# Aspartate Dehydrogenase and a Nanobody: Mutations across the Interface

## The covered surface

The surface that the nanobody covers on aspartate dehydrogenase, from *Sporofaciens musculi*, is mostly a strand edge and its neighbouring loops, with a short helical stretch at one side. The sequence shown may be only one domain of the enzyme.

Target: MFHLFRKTKINPVTEKYDPNIQKPVLRCSICTGEQVAGFKDLHTGKFTDIMLIRNEKDLEAFKEQYGVTELTKEF

Starting nanobody: QVQLAESGGGLVQAGGSLRLSCAASGRTSGILTLGWFRQAPGKERDFVAGIFLVLGITYYADSVKGRFTITRDNYKNTLYLQMDSLKPEDTAVYYCKGVQRPGGGGGTESVWGQGTLVTVSS

Computed backbone of the complex, before any changes:
Amino acid sequence: MFHLFRKTKINPVTEKYDPNIQKPVLRCSICTGEQVAGFKDLHTGKFTDIMLIRNEKDLEAFKEQYGVTELTKEF
Amino acid sequence: QVQLAESGGGLVQAGGSLRLSCAASGRTSGILTLGWFRQAPGKERDFVAGIFLVLGITYYADSVKGRFTITRDNYKNTLYLQMDSLKPEDTAVYYCKGVQRPGGGGGTESVWGQGTLVTVSS
């Protein structure tokens, strides 16, 4: 029986970010009520969306995957 | 869809306090945010204060920070706005706004209350 070592089954790699270039941000939209975790470039201010946060578990998953302890809240 | 009803508006002297209530009824599940906006005569509707319910994050307009406080009573499905140190420039109709995700995973919808008038006399 051949299957199917689906690579999406395991995600062991912790991604890294460069704190000299970007900061972790939780963007909170007053208009839509959505909260998105991502990174903001410290020089350009460009925000890169990484993960929609629907609950506390999503936030903890983002922190673990990227080695982030705290996020700045932006509105 | 949720239904929102404001109460607690009235006339108060400058330096005084009021507490506004926003009672949520109907389909109250899936609410993402609840918040307060205000509209003074001849002006656009401005954000005052709100809460993101998933993480309990509050946010205040700069003009009301330190004077206004949001609280909740989950038992009554009610959002409160405690307004202290009121100024004549706080005179406006205050509206409650909710943003709700409908059942079934669709997008979000905004719902407004009817408004409650706050008048602050000098």
């Amino acid at each position: 029986m051949f299957h199917l070592f689906r690579k999406t089954k395991i995600n062991p790699v912790t991604e890294k970010y460069d704190p000299n270039i970007q900061k972790p941000v939780l963007r909170c939209s007053i208009c839509t009520g959505e909260q998105v975790a991502g990174f903001k470039d410290l020089h350009t201010g460009k925000f890169t969306d990484i993960m929609l946060i629907r609950n506390e578990k999503d936030l903890e998953a983002f922190k673990e995957q990227y080695g982030v302890t705290e996020l700045t809240k932006e509105f | 869809q949720v239904q929102l009803a404001e109460s607690g508006g009235g006339l108060v002297q400058a330096g005084g306090s009021l507490r506004l209530s926003c009672a949520a009824s109907g389909r109250t599940s899936g609410i993402l945010t609840l918040g307060w906006f205000r509209q003074a005569p001849g002006k656009e509707r401005d954000f005052v204060a709100g809460i993101f319910l998933v993480l309990g994050i509050t946010y205040y307009a700069d003009s009301v920070k330190g004077r206004f406080t949001i609280t909740r009573d989950n038992y009554k499905n009610t959002l409160y706005l405690q307004m202290d140190s009121l100024k004549p420039e706080d005179t406006a109709v205050y509206y409650c706004k909710g943003v709700q995700r409908p059942g079934g995973g669709g997008g979000t919808e905004s719902v407004w209350g009817q408004g409650t008038l706050v008048t602050v006399s000098s």

Both chains are numbered sequentially as shown. All structures and binding effects described here are model outputs, not laboratory observations.

In the starting model, Phe52 of the binder's CDR2 has the widest reach, touching target residues Cys28, Ser29, Ile30, Gly33, Gln35 and Phe75. Around it, binder Tyr59 meets Ile30 and Phe75, Ile57 meets Lys73 and Phe75, and framework Phe47 meets Ile30. Binder Val54 and Leu55 lie nearer target residues Asn55, Gln35 and Glu56. CDR1 residues Leu32 and Thr33 rest on Gly33, and CDR3 residue Val99 on Thr32. Each step below mutates the current baseline, which is at first this starting design.

## The margins of CDR2 and CDR3

Step 1 pairs Gly56→Ser in CDR2 with Ser110→Gly in CDR3. Together they are predicted to boost binding, and both enter the baseline. Position 56 has no steady target contact before or after, while Ser110 only grazes target Cys31 and Gly110 loses even that. Elsewhere, Val54 gains contact with Arg54 as Leu55 gives up Gln35. These small shifts do not explain the gain.

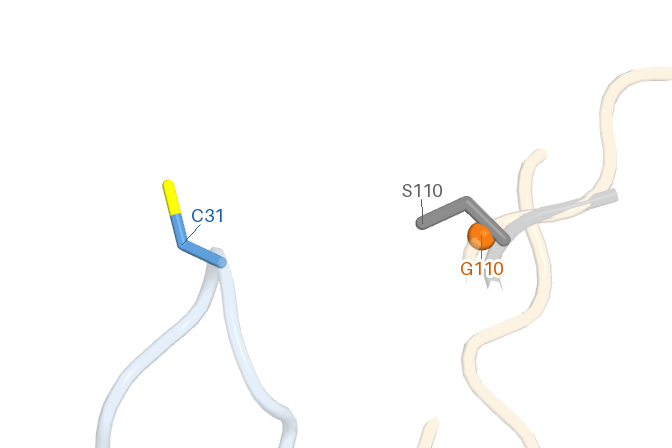
Close-up of Ser110→Gly on the binder, with the old side chain in gray, the new one in orange and target residue Cys31 in blue. Throughout, dashed lines are the polar contacts of just the one model drawn; the text goes by what most predictions agree on, which may be fewer bonds.

## CDR1 and its neighbours

Step 2 joins Leu32→Phe in CDR1 to Gln100→Glu in CDR3. The pair is predicted to diminish binding greatly, so the baseline stands. Leu32 had rested on target Gly33, whereas Gln100 had no steady partner. The model finds no dependable placement for the double mutant, so there are no new contacts to interpret and the two mutations cannot be separated.

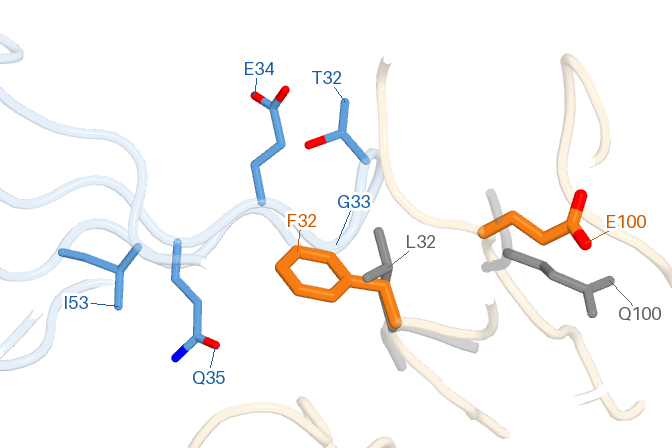
Close-up of Leu32→Phe and Gln100→Glu on the binder, near target residues Thr32, Gly33, Glu34, Gln35 and Ile53.

Step 3 makes Thr33→Gly in CDR1 and Phe52→Leu in CDR2. Binding is predicted to fall sharply, and neither mutation is kept. Thr33 had touched target Gly33, and Phe52 had spanned Cys28, Ser29, Ile30, Gly33, Gln35 and Phe75. With both replaced, the predicted position of the binder becomes unreliable. A likely reason is lost bulk: glycine has no side chain to offer, and leucine lacks the broad aromatic ring.

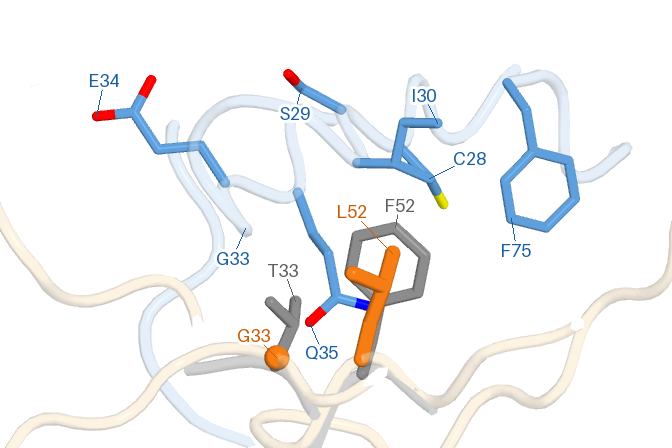
Close-up of Thr33→Gly and Phe52→Leu on the binder, near target residues Cys28, Ser29, Ile30, Gly33, Glu34, Gln35 and Phe75.

Step 4 brings in Gly30→Ser and Leu32→Phe, both in CDR1. This combination is predicted to diminish binding, though less severely than the previous two, and the baseline is unchanged. Residue 30 touches nothing steadily in either form. Phe32 keeps the contact with target Gly33 and adds Glu34, while the side chain of Thr33 gains a hydrogen bond to the backbone of Gly33. The contacts look richer, so they do not account for the loss.

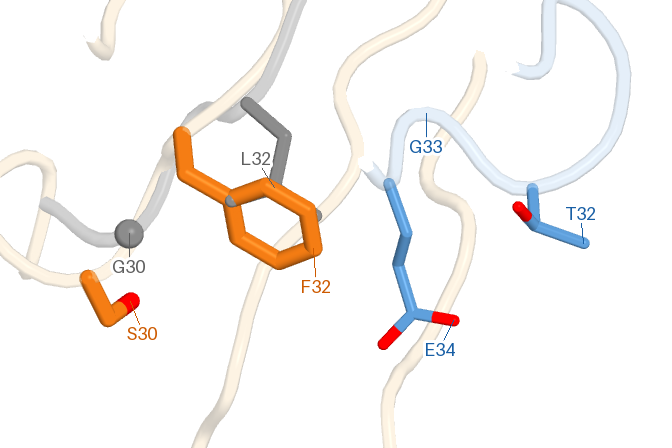
Close-up of Gly30→Ser and Leu32→Phe on the binder, near target residues Thr32, Gly33 and Glu34.

Step 5 sets Leu32→Phe beside Pro102→Ile in CDR3. The model expects much weaker binding, and both mutations are dropped. Before the change, Leu32 leaned on target Gly33 and Pro102 had no steady contact. Afterwards no trustworthy arrangement emerges. Replacing proline removes a backbone constraint, which may matter in CDR3, but the pairing leaves that untested.

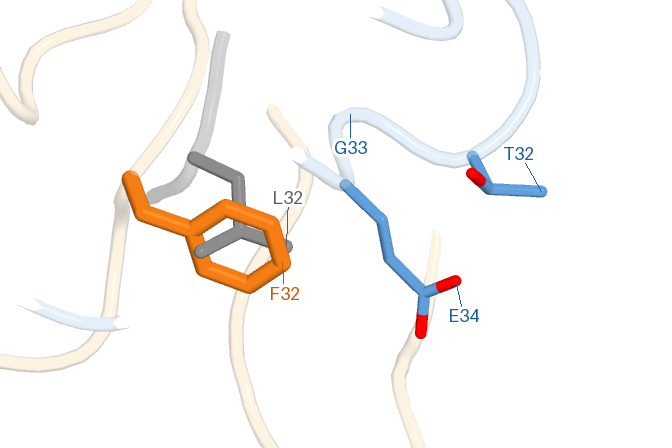
Close-up of Leu32→Phe on the binder, near target residues Thr32, Gly33 and Glu34.

Step 6 introduces Thr33→Phe in CDR1 and Glu109→Ala in CDR3. The pair is predicted to boost binding and becomes part of the baseline. Where Thr33 had touched target Gly33, Phe33 now lies against Ile30. Val54 also reaches Ile53, and Leu55 reaches both Gln35 and Ile53. Position 109 makes no steady contact in either form. The larger hydrophobic side chain at 33 plausibly suits Ile30, although the share due to Glu109→Ala is unknown.

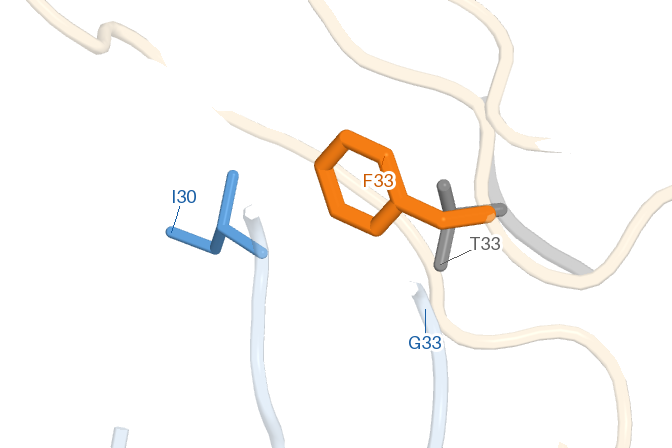
Close-up of Thr33→Phe on the binder, near target residues Ile30 and Gly33.

## The tip of CDR2 and the flanks

Step 7 tests Val54→Ile together with Leu55→Arg, side by side in CDR2. They are predicted to diminish binding greatly and are not carried forward. Ile54 retains Ile53 and Arg54 of the target, adds Asn55, and makes a backbone hydrogen bond to Gln35. Leu55 had covered Gln35, Ile53 and Glu56; Arg55 instead contacts Glu56 and Leu59, with a salt bridge to Glu56. New hydrogen bonds also run from the side chains of Lys97 and Arg101 to the backbones of Cys31 and Arg54, while Thr108 loses its contact with Thr32. One possible cost is that Arg55 sits close to target Lys63, which carries the same charge.

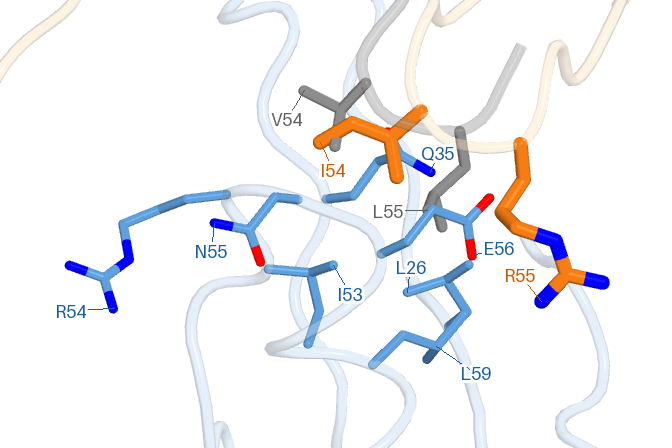
Close-up of Val54→Ile and Leu55→Arg on the binder, near target residues Leu26, Gln35, Ile53, Arg54, Asn55, Glu56 and Leu59.

Step 8 combines Phe33→Asn in CDR1 with Tyr59→Phe in CDR2. Predicted binding stays about level, and the baseline is retained. Asn33 exchanges the hydrophobic contact with target Ile30 for a side-chain hydrogen bond to that residue's backbone. Phe59 still meets Ile30 and Phe75, as Tyr59 did. Val54 loses Ile53, and Leu55 loses both Gln35 and Ile53. The new hydrogen bond may offset some of the lost packing.

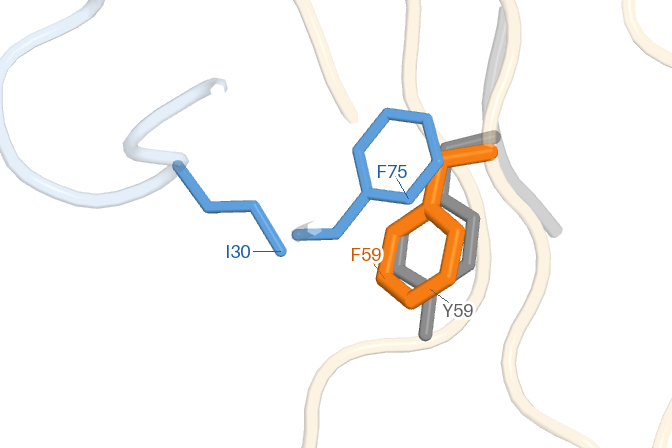
Close-up of Tyr59→Phe on the binder, near target residues Ile30 and Phe75.

Step 9 places Gly105→Ser and Thr108→Lys in CDR3. Again the model expects essentially no change in binding, and the baseline remains as it was. Residue 105 has no steady contact before or after. Thr108 had touched target Thr32 and hydrogen-bonded to its backbone; Lys108 does neither. Leu55, meanwhile, gains a backbone hydrogen bond to Gln35, which may compensate for part of that loss.

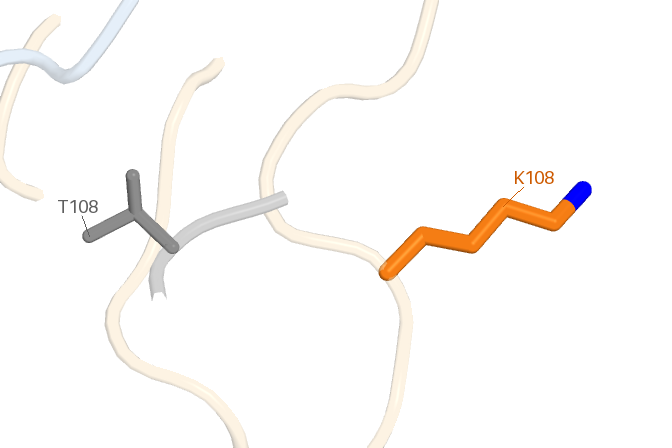
Close-up of Thr108→Lys, with the old binder laid onto the new pose and no target residue near enough to be drawn.

## The aromatic centre and CDR1

Step 10 makes Phe52→Ser and Tyr59→Val, both in CDR2. A large drop in binding is predicted, and the mutations are discarded. Phe52 had touched target Cys28, Ser29, Ile30, Gly33, Gln35 and Phe75, with Tyr59 beside it on Ile30 and Phe75. The model cannot place the variant with confidence. Two aromatic rings vanish at once, and serine is both small and polar, so a loss of hydrophobic cover is the likely cause.

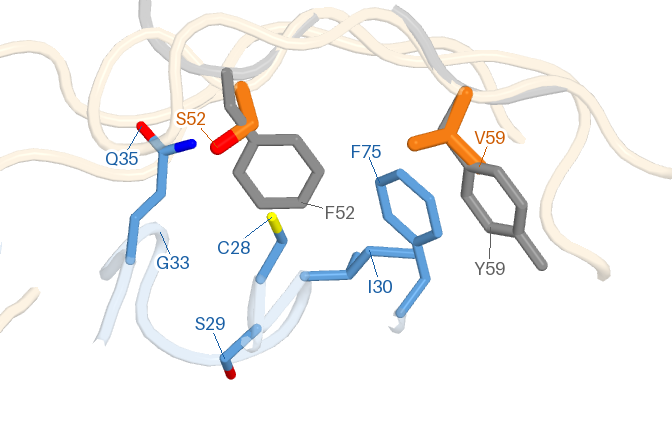
Close-up of Phe52→Ser and Tyr59→Val, with the variant laid onto the earlier design's pose, near target residues Cys28, Ser29, Ile30, Gly33, Gln35 and Phe75.

Step 11 puts histidine at two adjacent CDR1 positions, Leu32→His and Phe33→His. Binding is predicted to diminish greatly, leaving the baseline in place. His32 keeps Gly33 and adds a side-chain hydrogen bond to the backbone of target Thr32. His33 moves from Ile30 to Gly33. Val54 and Leu55 both lose Ile53, and Thr108 loses its hydrogen bond to the backbone of Thr32. Histidine is more polar than either residue it replaces, which probably suits this hydrophobic contact less well.

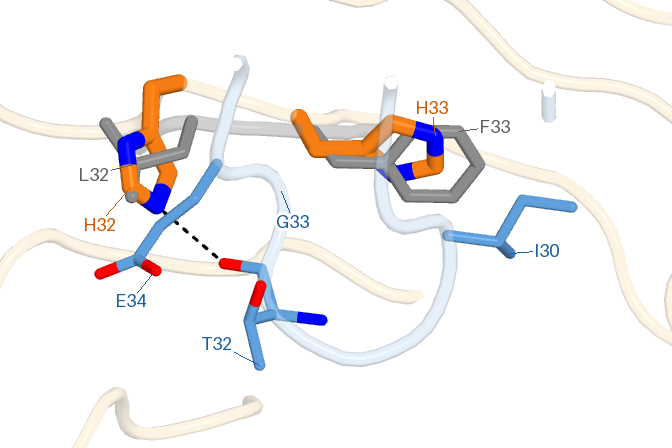
Close-up of Leu32→His and Phe33→His on the binder, near target residues Ile30, Thr32, Gly33 and Glu34.

Step 12 links Phe33→Ile in CDR1 with Phe52→Pro in CDR2. The prediction is a steep loss of binding, and neither mutation is adopted. Phe33 had covered target Ile30, while Phe52 had reached from Cys28 to Phe75. No reliable pose survives the change. Isoleucine is still hydrophobic, but both positions lose an aromatic ring, and proline is also much smaller than phenylalanine.

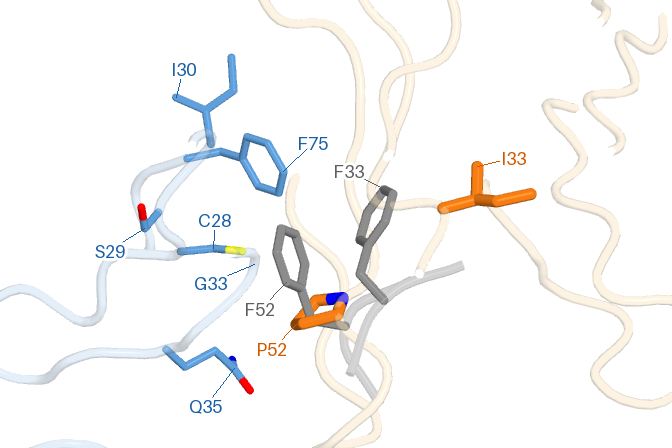
Close-up of Phe33→Ile and Phe52→Pro on the binder, near target residues Cys28, Ser29, Ile30, Gly33, Gln35 and Phe75.

Step 13 couples Phe52→Leu with Leu55→Val, both in CDR2. They too are predicted to diminish binding greatly, and the baseline holds. Besides the broad contact made by Phe52, Leu55 had touched target Gln35, Ile53 and Glu56. The variant's placement is uncertain, so its contacts cannot be read. Both replacements are hydrophobic but smaller, which suggests that hydrophobicity without sufficient size is not enough here.

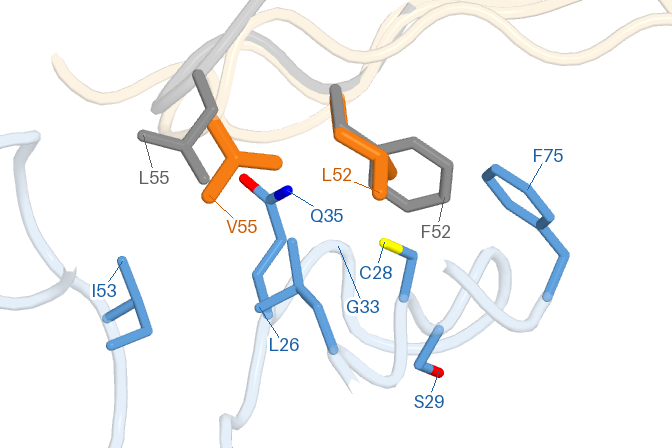
Close-up of Phe52→Leu and Leu55→Val, with the variant laid onto the earlier design's pose, near target residues Leu26, Cys28, Ser29, Gly33, Gln35, Ile53 and Phe75.

## CDR1 and CDR2 in combination

Step 14 joins Leu32→Phe in CDR1 to Leu53→Glu in CDR2. This pair is predicted to boost binding, and both mutations enter the baseline. Phe32 keeps Gly33 and adds Glu34 of the target. Glu53, where leucine had no steady contact, now grazes Gln35 and Arg54. Phe33 shifts from Ile30 to Gly33, Val54 gains packing and a backbone hydrogen bond with Gln35, and Leu55 leaves Gln35 and Ile53. The opposite charges of Glu53 and Arg54 may help, though that contact is slight and the two mutations are not separated.

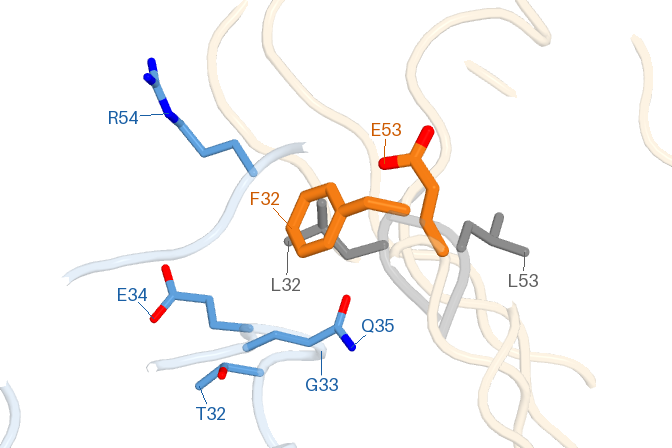
Close-up of Leu32→Phe and Leu53→Glu on the binder, near target residues Thr32, Gly33, Glu34, Gln35 and Arg54.

Step 15 replaces two CDR2 aromatics through Phe52→Gly and Tyr59→Ser. The model predicts far weaker binding, and the baseline is kept. Phe52 still had its six target contacts, from Cys28 to Phe75, and Tyr59 still met Ile30 and Phe75. Their replacements yield no convincing pose. Glycine and serine provide little hydrophobic surface, the probable reason for the loss.

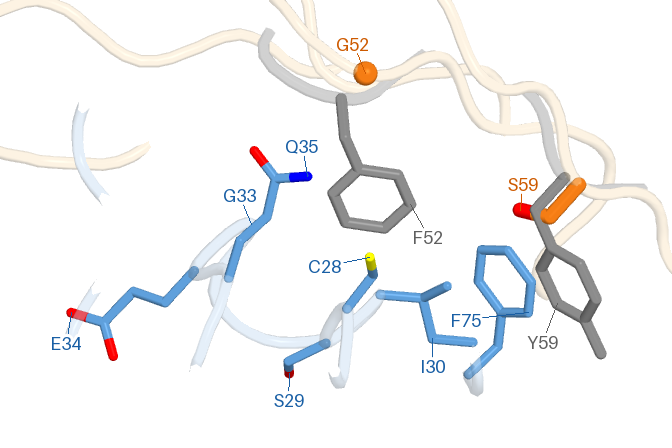
Close-up of Phe52→Gly and Tyr59→Ser, with the variant laid onto the earlier design's pose, near target residues Cys28, Ser29, Ile30, Gly33, Glu34, Gln35 and Phe75.

Step 16 unites Phe33→Leu in CDR1 and Leu55→Asp in CDR2. Together they are predicted to diminish binding greatly, and they are set aside. In this baseline Phe33 touches target Gly33 and Leu55 touches Leu59. The double mutant has no settled position in the model. A charged aspartate is a poor match for the hydrophobic Leu59, which may contribute.

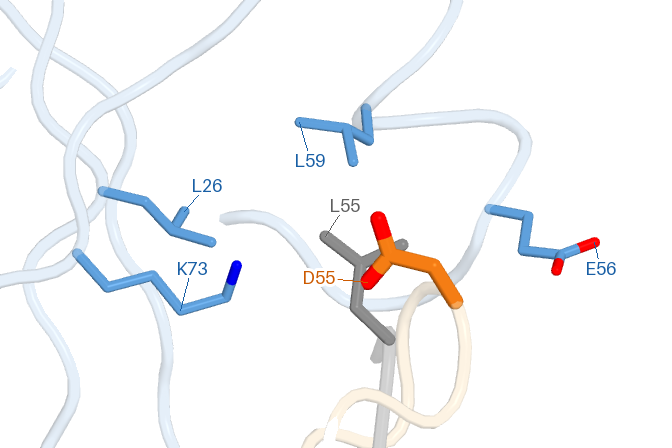
Close-up of Leu55→Asp on the binder, near target residues Leu26, Glu56, Leu59 and Lys73.

Step 17 enlarges one residue in each of two loops, with Phe32→Trp in CDR1 and Val99→Leu in CDR3. Binding is predicted to diminish greatly, and the baseline does not change. Trp32 retains Gly33 and Glu34, while Leu99 turns a glancing touch on target Thr32 into firmer contact with Thr32 and Gly33. Phe33 also gains Ile30, and Val54 gains Glu56. The side chain of Lys97 loses its hydrogen bond to the backbone of Cys31, but that alone hardly explains so large a fall.

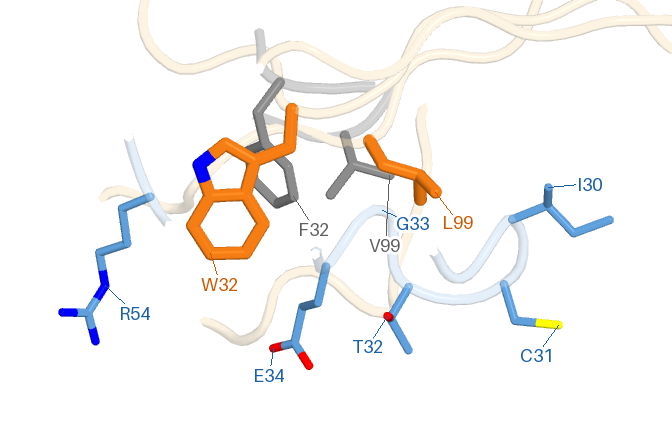
Close-up of Phe32→Trp and Val99→Leu on the binder, near target residues Ile30, Cys31, Thr32, Gly33, Glu34 and Arg54.

## The final complex and what the target wants

The baseline from step 14 is the overall best, and is predicted to bind far better than the starting design. It carries Leu32→Phe, Thr33→Phe, Leu53→Glu, Gly56→Ser, Glu109→Ala and Ser110→Gly.

Final nanobody: QVQLAESGGGLVQAGGSLRLSCAASGRTSGIFFLGWFRQAPGKERDFVAGIFEVLSITYYADSVKGRFTITRDNYKNTLYLQMDSLKPEDTAVYYCKGVQRPGGGGGTAGVWGQGTLVTVSS

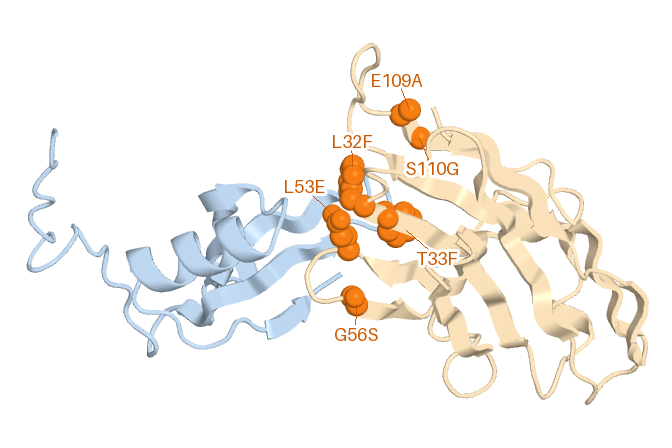
The whole final complex, with the target in pale blue, the binder in pale orange and the side chains that differ from the start as orange spheres.

The predictions favor a binder built around a large aromatic at position 52, over target residues Cys28 to Phe75. Leucine, serine, proline and glycine there all accompany large predicted losses, though always beside a second mutation. Position 59 favors an aromatic too: phenylalanine appears tolerable in place of tyrosine, whereas valine and serine fail alongside changes at 52.

In CDR1, phenylalanine at 32 and 33 belongs to the best design, against Gly33 and Glu34. Context matters, however. Phe32 accompanies losses in three earlier pairings, and Asn33 holds level beside Phe59. The histidine pair and Trp32 with Leu99 are best avoided.

At the tip of CDR2, the predictions favor keeping Val54 near Gln35 and Arg54, and leucine at 55 near Leu59. Arginine, valine and aspartate at 55 all appear in failing pairs. Glutamate at 53 is a reasonable choice near Arg54, but its own contribution is unproven. In CDR3, Lys97 and Arg101 supply side-chain hydrogen bonds to the backbones of Cys31 and Arg54, and are worth retaining, although neither has been mutated here.